# Nanobody variants against a Burkholderiaceae GYD domain-containing protein

Target, a GYD domain-containing protein from Burkholderiaceae (possibly one domain of it): MPEFILMTRLSPEALRSPVNAEAHEERALERIARACPGVEWKHSYAMLGQYDFLDIFSAPDLQTAMRVSALMRTLGRAHSEVWPAIPRKDFHTIIAAMS

Starting nanobody, numbered sequentially rather than by an antibody scheme: EVQLVESGGGLVQPGGSLRLSCAASGFFFSYYFMHWVRQAPGKGLEWIGRIDTGGDTDYAPSLKSLVTISRDNSKNTLYLQMNSLRAEDTATYYCVRTPPINAFGSVEHWGQGTTVTVSS

Backbone model:
Amino acid sequence: MPEFILMTRLSPEALRSPVNAEAHEERALERIARACPGVEWKHSYAMLGQYDFLDIFSAPDLQTAMRVSALMRTLGRAHSEVWPAIPRKDFHTIIAAMS
Amino acid sequence: EVQLVESGGGLVQPGGSLRLSCAASGFFFSYYFMHWVRQAPGKGLEWIGRIDTGGDTDYAPSLKSLVTISRDNSKNTLYLQMNSLRAEDTATYYCVRTPPINAFGSVEHWGQGTTVTVSS
Repeated sequence: MPEFILMTRLSPEALRSPVNAEAHEERALERIARACPGVEWKHSYAMLGQYDFLDIFSAPDLQTAMRVSALMRTLGRAHSEVWPAIPRKDFHTIIAAMS
Repeated sequence: EVQLVESGGGLVQPGGSLRLSCAASGFFFSYYFMHWVRQAPGKGLEWIGRIDTGGDTDYAPSLKSLVTISRDNSKNTLYLQMNSLRAEDTATYYCVRTPPINAFGSVEHWGQGTTVTVSS
């Protein structure tokens, strides 16, 4: 399945206000699971730089990844972006086919 | 309430095999990453491996050939299969839940542990 990179930057409000993270998280994950069937979360990292978190997921198609992106912008306390990605080995296959 | 209850520990002879279970309740098990971690007496914590929401696994390099992690989402149960057990595998084994996405800010949850003793 194609993979996607979710990058998230927490808002200043989210950093200042404690929330019930457990209940919010589970509700958000439930909504993603219902609206975005076939999504599998693969890796999760905290980052240094412009974004705070990098999370990797797989999805069956671009439309499903776009639903994840839209839901994260609605449900999250943060700005987020979704980028498609391929393994480097698959990039070489694409280049070879161009010949 | 989030609950993680490990079972299947006990006394086992060197060279034997053992399967540990972790029963999960109080949350939607299939949404979360799961890990096994162990602590030998008088030692620090040692990460064994994890399994993601899709069933893909990742293991500590030193244990990769000796252990298998699996999950049954229909039974809310995580498993650890251990083979060719050695005295150094004597430890308390913990089941750990971590969130799949950092953006929501929840914390990891630990079980109480189950003790495995490898001795003749």

All structures and changes in binding described here were computed, not measured in the lab.

1. The variant with F33Y in CDR1 and P99K in CDR3 underperformed the starting design in silico by a wide margin. Binder Phe33 had rested against target Trp41, Lys42 and His43, while Pro99 only grazed target Glu25. The variant could not be placed reliably, so it was unclear whether the added hydroxyl, the long charged lysine or both were responsible.

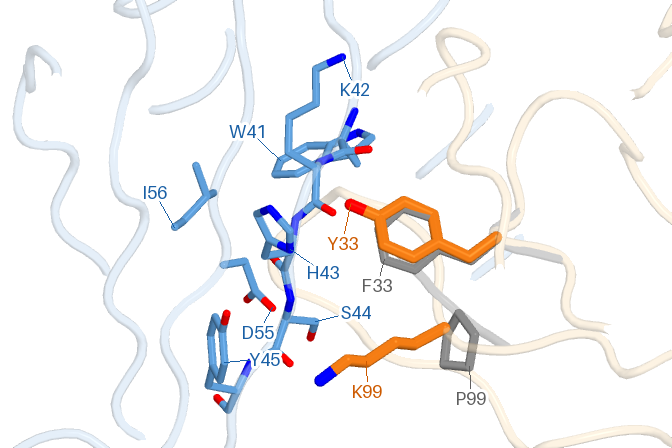
F33Y and P99K overlaid on the earlier pose near target Trp41, Lys42 and His43, with old side chains gray, new ones orange and target residues blue. Here and below, any dashes link polar atoms that lie close in one sampled model; some don't hold up in repeat predictions, and the text doesn't count them.

2. Pairing D52Y in CDR2 with P100G in CDR3 also gave a far poorer prediction than the start. Binder Asp52 had formed a salt bridge with target Lys42, and Pro100 had packed against target Leu29 and Trp41. No dependable pose emerged, but losing either a complementary charge or a rigid nonpolar ring could have been costly.

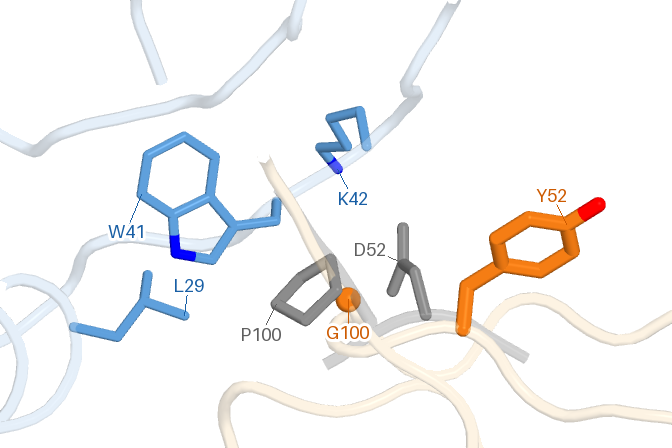
D52Y and P100G beside target Leu29, Trp41 and Lys42.

3. With P99K and A103M, the variant underperformed the start in silico. The methyl of binder Ala103 had sat against target Thr8, where methionine may have been too long. The binding mode was uncertain, however, and the lysine could also have contributed.

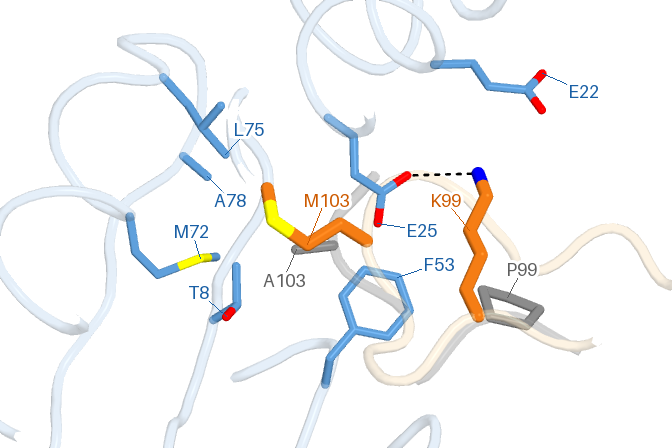
P99K and A103M with target Thr8, Glu25 and Met72.

4. Swaps F33L and I101L fell far behind the start in silico. Binder Phe33 had covered target residues Trp41 to His43, and Ile101 had touched target Leu29, Trp41 and Asp55. Both positions stayed hydrophobic, which suggested that shape mattered at one or both, though there was no reliable pose to confirm it.

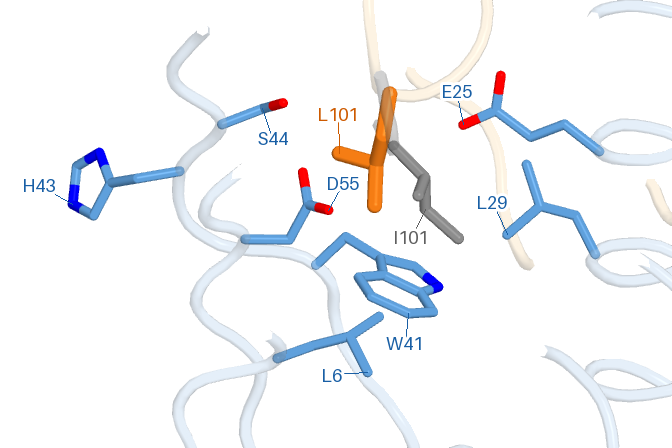
I101L near target Leu29, Trp41 and Asp55.

5. The combination of P99Y and I101S outperformed the start in silico and was carried forward. Where proline had hardly reached the target, binder Tyr99 lay along target helix residues Glu25, Glu26 and Leu29. Binder Ser101 kept contact with target Trp41 and hydrogen-bonded to target Asp55. Elsewhere, binder Arg97 gained a salt bridge to target Glu26 and Phe104 reached target Leu29 and Trp41, while Phe28 left target Glu26 and Tyr32 lost its hydrogen bond to target Glu25. Broader coverage of the helix may have helped, but neither swap was tested alone here.

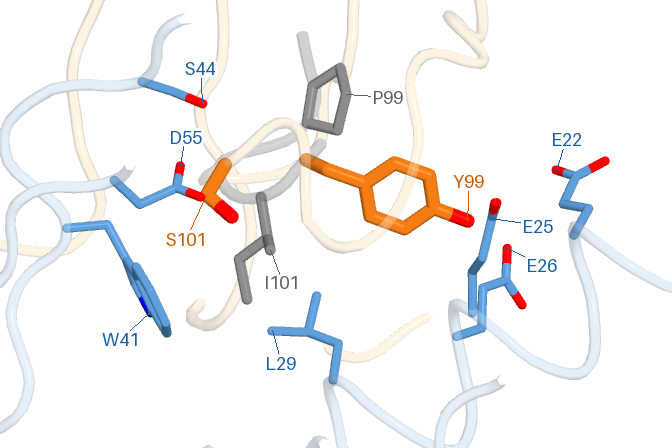
P99Y and I101S with target Glu25, Glu26, Leu29, Trp41 and Asp55.

6. N102G roughly matched the best design so far in silico and was not kept. Binder Asn102 had hydrogen-bonded to target Ser44 and leaned on target Phe53, whereas glycine only skimmed that surface. The asparagine's contacts apparently added little net benefit.

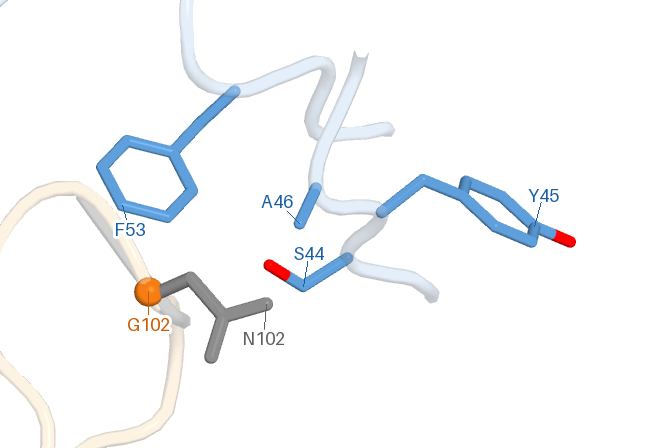
N102G next to target Ser44 and Phe53.

7. On its own, P100A greatly underperformed the best design so far in silico. Binder Pro100 had fitted against target Leu29 and Trp41, and the alanine variant had no trustworthy pose. Proline both offers a nonpolar surface and restricts the backbone, so it may have held CDR3 in shape as well as filling this spot.

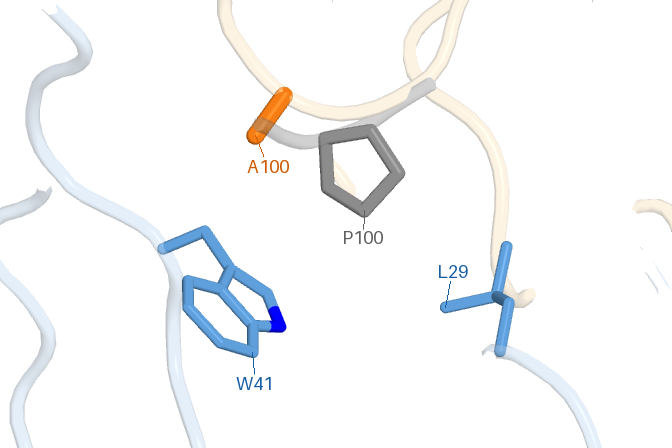
P100A overlaid on the earlier pose beside target Leu29 and Trp41.

8. R97E with Y99N was predicted to be much worse than the best design so far. Binder Arg97 had made salt bridges with target Glu22 and Glu26, next to the stretch of helix covered by Tyr99. Glutamate would be expected to repel that acidic patch, and asparagine offers less surface than tyrosine, but the uncertain pose left both explanations open.

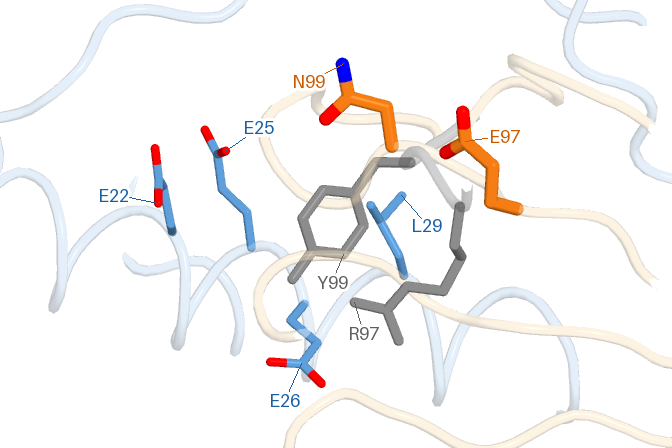
R97E and Y99N with target Glu22, Glu25, Glu26 and Leu29.

9. The single swap P100E heavily underperformed the best design so far in silico. No reliable complex was obtained. A flexible, charged side chain was probably ill suited to the nonpolar surface of target Leu29 and Trp41, although the alanine result suggested that losing proline was damaging enough.

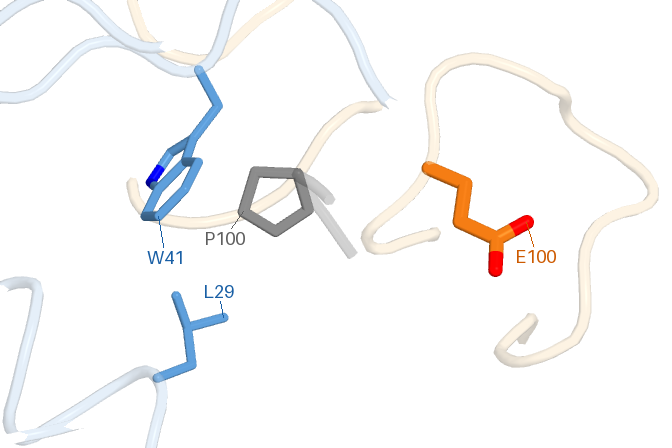
P100E overlaid on the earlier pose near target Leu29 and Trp41.

10. A103G dropped far below the best design so far in silico. The swap removed only the binder methyl that had touched target Thr8, yet the nanobody could no longer be placed with confidence. Lost packing, a floppier loop or both could account for this.

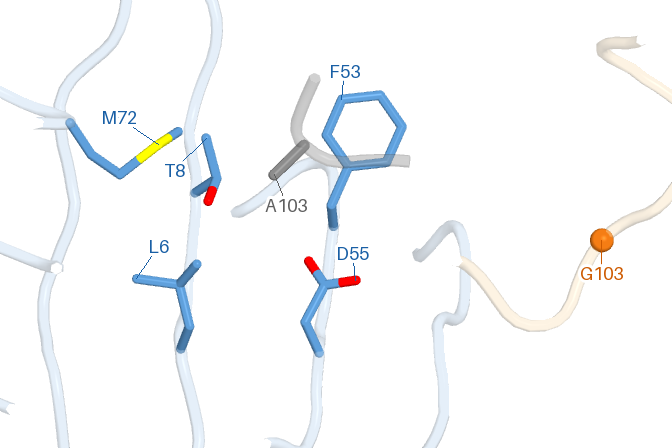
A103G overlaid on the earlier pose with target Leu6, Thr8 and Phe53.

11. The variant carrying F28M in CDR1 and G105F in CDR3 badly underperformed the best design so far in silico. Binder Phe28 had lain against target Glu30, and Gly105 had just brushed target Glu25. A bulky ring in place of glycine might have crowded or reshaped the loop, but with two swaps and no firm pose this remained a guess.

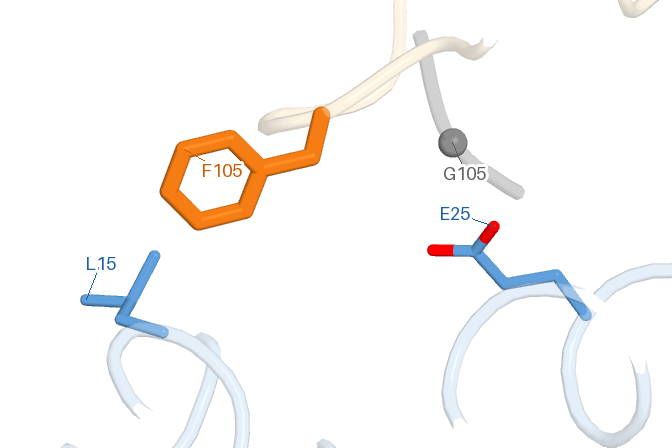
G105F overlaid on the earlier pose near target Leu15 and Glu25.

12. Together, N102M and F104Y gave a much poorer prediction than the best design so far. Binder Asn102 had engaged target Ser44 and Phe53, while Phe104 had nestled among target Ala28, Leu29, Ile32, Trp41 and Met72. Burying a hydroxyl in that hydrophobic pocket could be costly, though the pose was unresolved and the methionine might also have interfered.

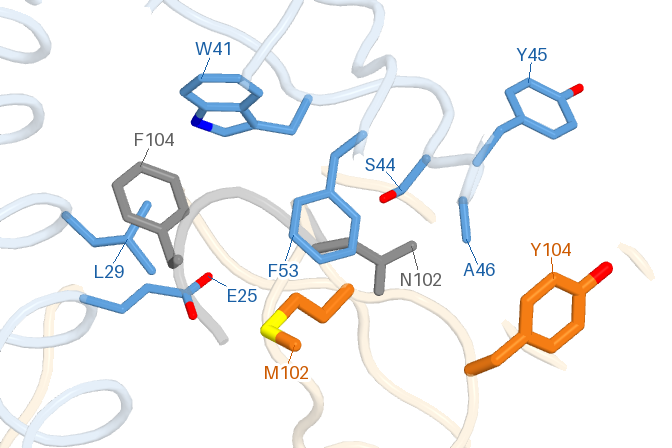
N102M and F104Y with target Leu29, Trp41, Ser44 and Phe53.

13. F104M plus H109S also underperformed the best design so far by a large margin in silico. These CDR3 swaps took the binder's aromatic ring out of the same pocket and removed the histidine that had hydrogen-bonded to target Glu22. Either loss could have mattered, and the new contacts could not be established.

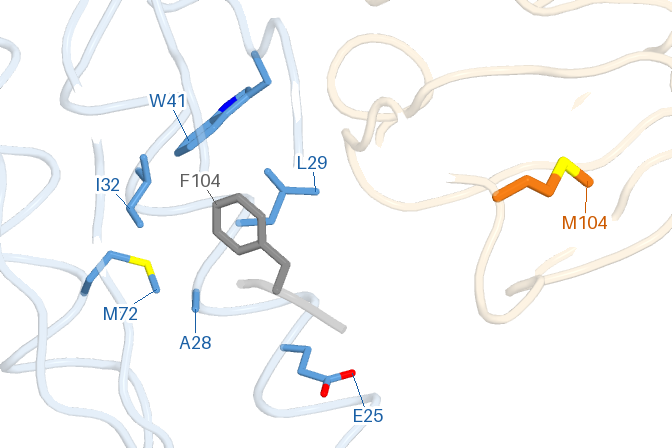
F104M overlaid on the earlier pose among target Ala28, Leu29, Ile32, Trp41 and Met72.

14. With P100F, the variant trailed the best design so far by a long way in silico. It yielded no credible pose, even though phenylalanine is chemically compatible with target Leu29 and Trp41. Small, charged and aromatic replacements had all fared poorly, pointing to a need for proline's compact shape or backbone constraint.

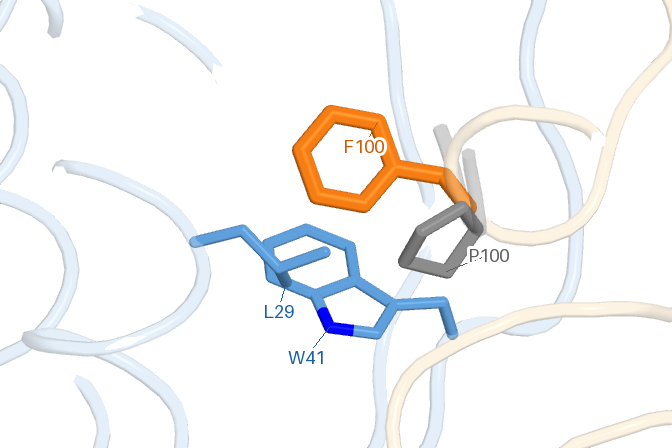
P100F overlaid on the earlier pose next to target Leu29 and Trp41.

15. F28K outperformed the best design so far in silico and was retained alongside Tyr99 and Ser101. Binder Lys28 packed against target Glu30 just as phenylalanine had, with no new salt bridge, so the contacts did not explain the gain. A positive charge near the target's glutamate-rich helix was a plausible reason.

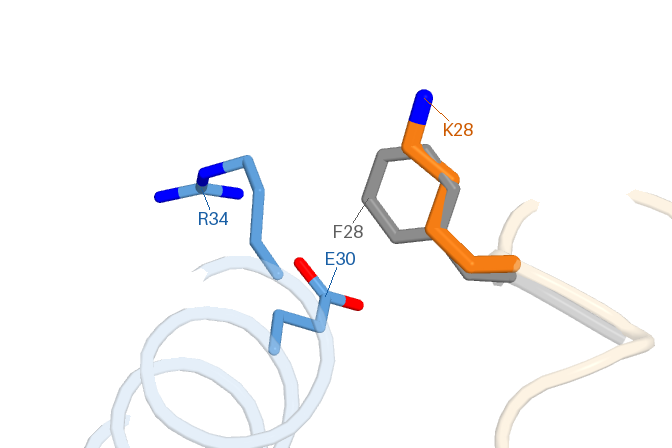
F28K beside target Glu30 and Arg34.

16. Combining S101I and N102G outperformed the best design so far in silico, and both swaps were carried forward. The restored binder Ile101 gave up serine's hydrogen bond to target Asp55 and packed against target Trp41 and Met72. Binder Gly102 lacked asparagine's contacts with target Ser44 and Phe53, but its backbone bonded to Asp55. Binder Phe33 also regained contact with target Lys42 and His43, and Arg50 bonded to the backbone of that lysine. Since N102G alone had been neutral earlier, the benefit probably came from isoleucine's nonpolar packing or from the pair acting together.

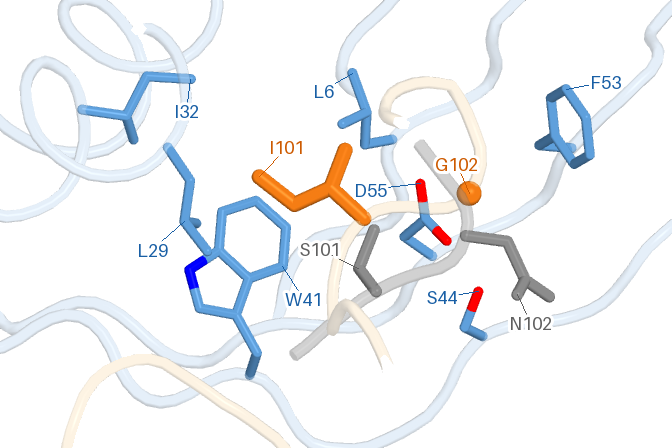
S101I and N102G with target Trp41, Ser44, Phe53 and Asp55.

17. G54F in CDR2 with Y99I sharply underperformed the best design so far in silico. Binder Phe54 rested on target Glu40, which glycine had scarcely reached, and Ile99 kept target Glu25 and Leu29 but not Glu26. Binder Thr53 lost its hydrogen bond to the target Trp41 backbone, and Arg97 its salt bridge to target Glu26, while Lys28 moved toward that glutamate. The new side chains may have displaced their neighbours, though neither swap was isolated.

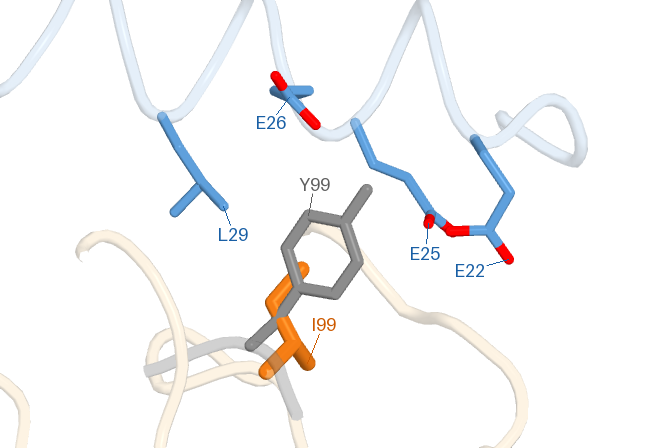
Y99I near target Glu22, Glu25, Glu26 and Leu29.

18. Y99P performed about level with the best design so far in silico, and Tyr99 stayed. Proline gave up the tyrosine's packing along the helix, and binder Arg97 lost its salt bridge to target Glu26. However, binder Tyr32 gained packing and a hydrogen bond with target Glu25, which may have compensated. Tyrosine at position 99 thus appeared dispensable in this background.

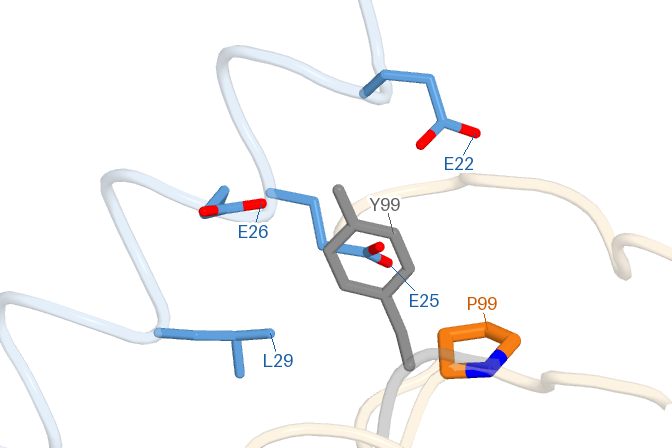
Y99P with target Glu22, Glu25, Glu26 and Leu29.

19. The CDR1 swaps Y31F and F33Y strongly underperformed the best design so far in silico. Binder Phe31 kept target Leu29 and Ala33 but exchanged Glu30 for Ile32 and Trp41. Binder Tyr33 held target Trp41 while losing Lys42 and His43. Binder Arg50 lost its hydrogen bonds to those same two residues, and Arg97 its salt bridge to target Glu22. The hydroxyl at position 33 may have disturbed the contacts along the strand, which would fit variant 1, but F33Y was never tested alone.

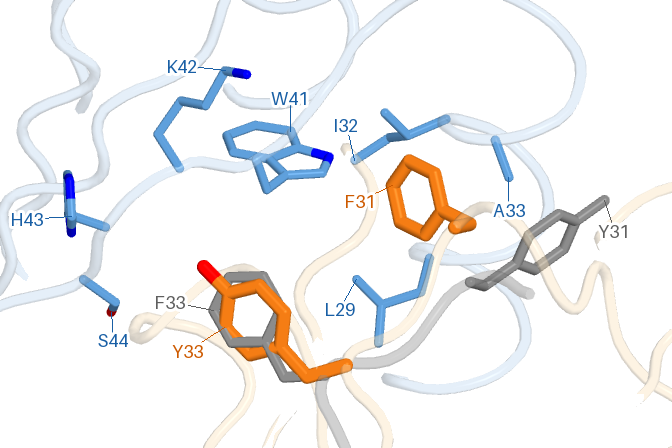
Y31F and F33Y with target Leu29, Ala33, Trp41, Lys42 and His43.

The best design overall was variant 16, which differed from the start by F28K, P99Y and N102G. It far outperformed the start in silico, and its interface was predicted with moderate confidence.

Final sequence: EVQLVESGGGLVQPGGSLRLSCAASGFKFSYYFMHWVRQAPGKGLEWIGRIDTGGDTDYAPSLKSLVTISRDNSKNTLYLQMNSLRAEDTATYYCVRTYPIGAFGSVEHWGQGTTVTVSS

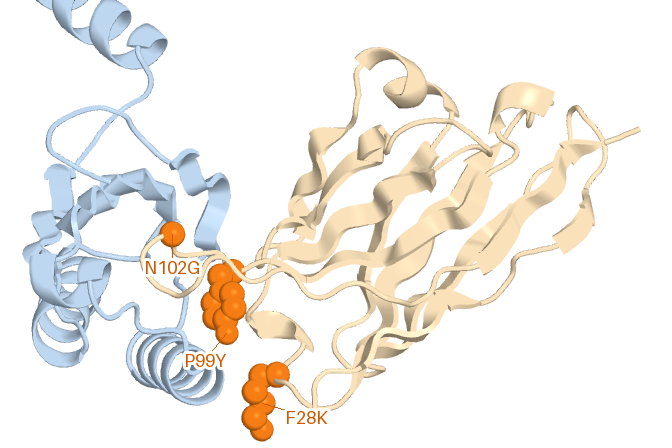
The whole final complex, with the target pale blue, the binder pale orange and side chains that differ from the start as orange spheres.

Against this target, the predictions favored a closely fitted, nonpolar CDR3. Single swaps gave the clearest support for binder Pro100 against target Leu29 and Trp41, and for Ala103 against target Thr8. The best design also placed Ile101 on target Trp41 and Met72, Phe104 in the neighbouring hydrophobic pocket, and Phe33 over the target strand from Trp41 to His43, although the evidence for these came from paired swaps.

Around that core, the favored designs complemented the target's charges. Binder Arg97 and Lys28 lay by the acidic helix, Asp52 and Asp56 paired with target Lys42, and binder Arg50 and Thr53 hydrogen-bonded along the strand. Binder positions 99 and 102 allowed some choice, with tyrosine or proline at the first and asparagine or glycine at the second.

The predictions argued most directly against replacing binder Pro100 or trimming Ala103 to glycine. With less certainty, they also disfavored reversing the charge of Arg97, removing that of Asp52, adding bulk at Gly54, Ala103 or Gly105, and exchanging Phe33 or Phe104 for tyrosine or a nonaromatic side chain.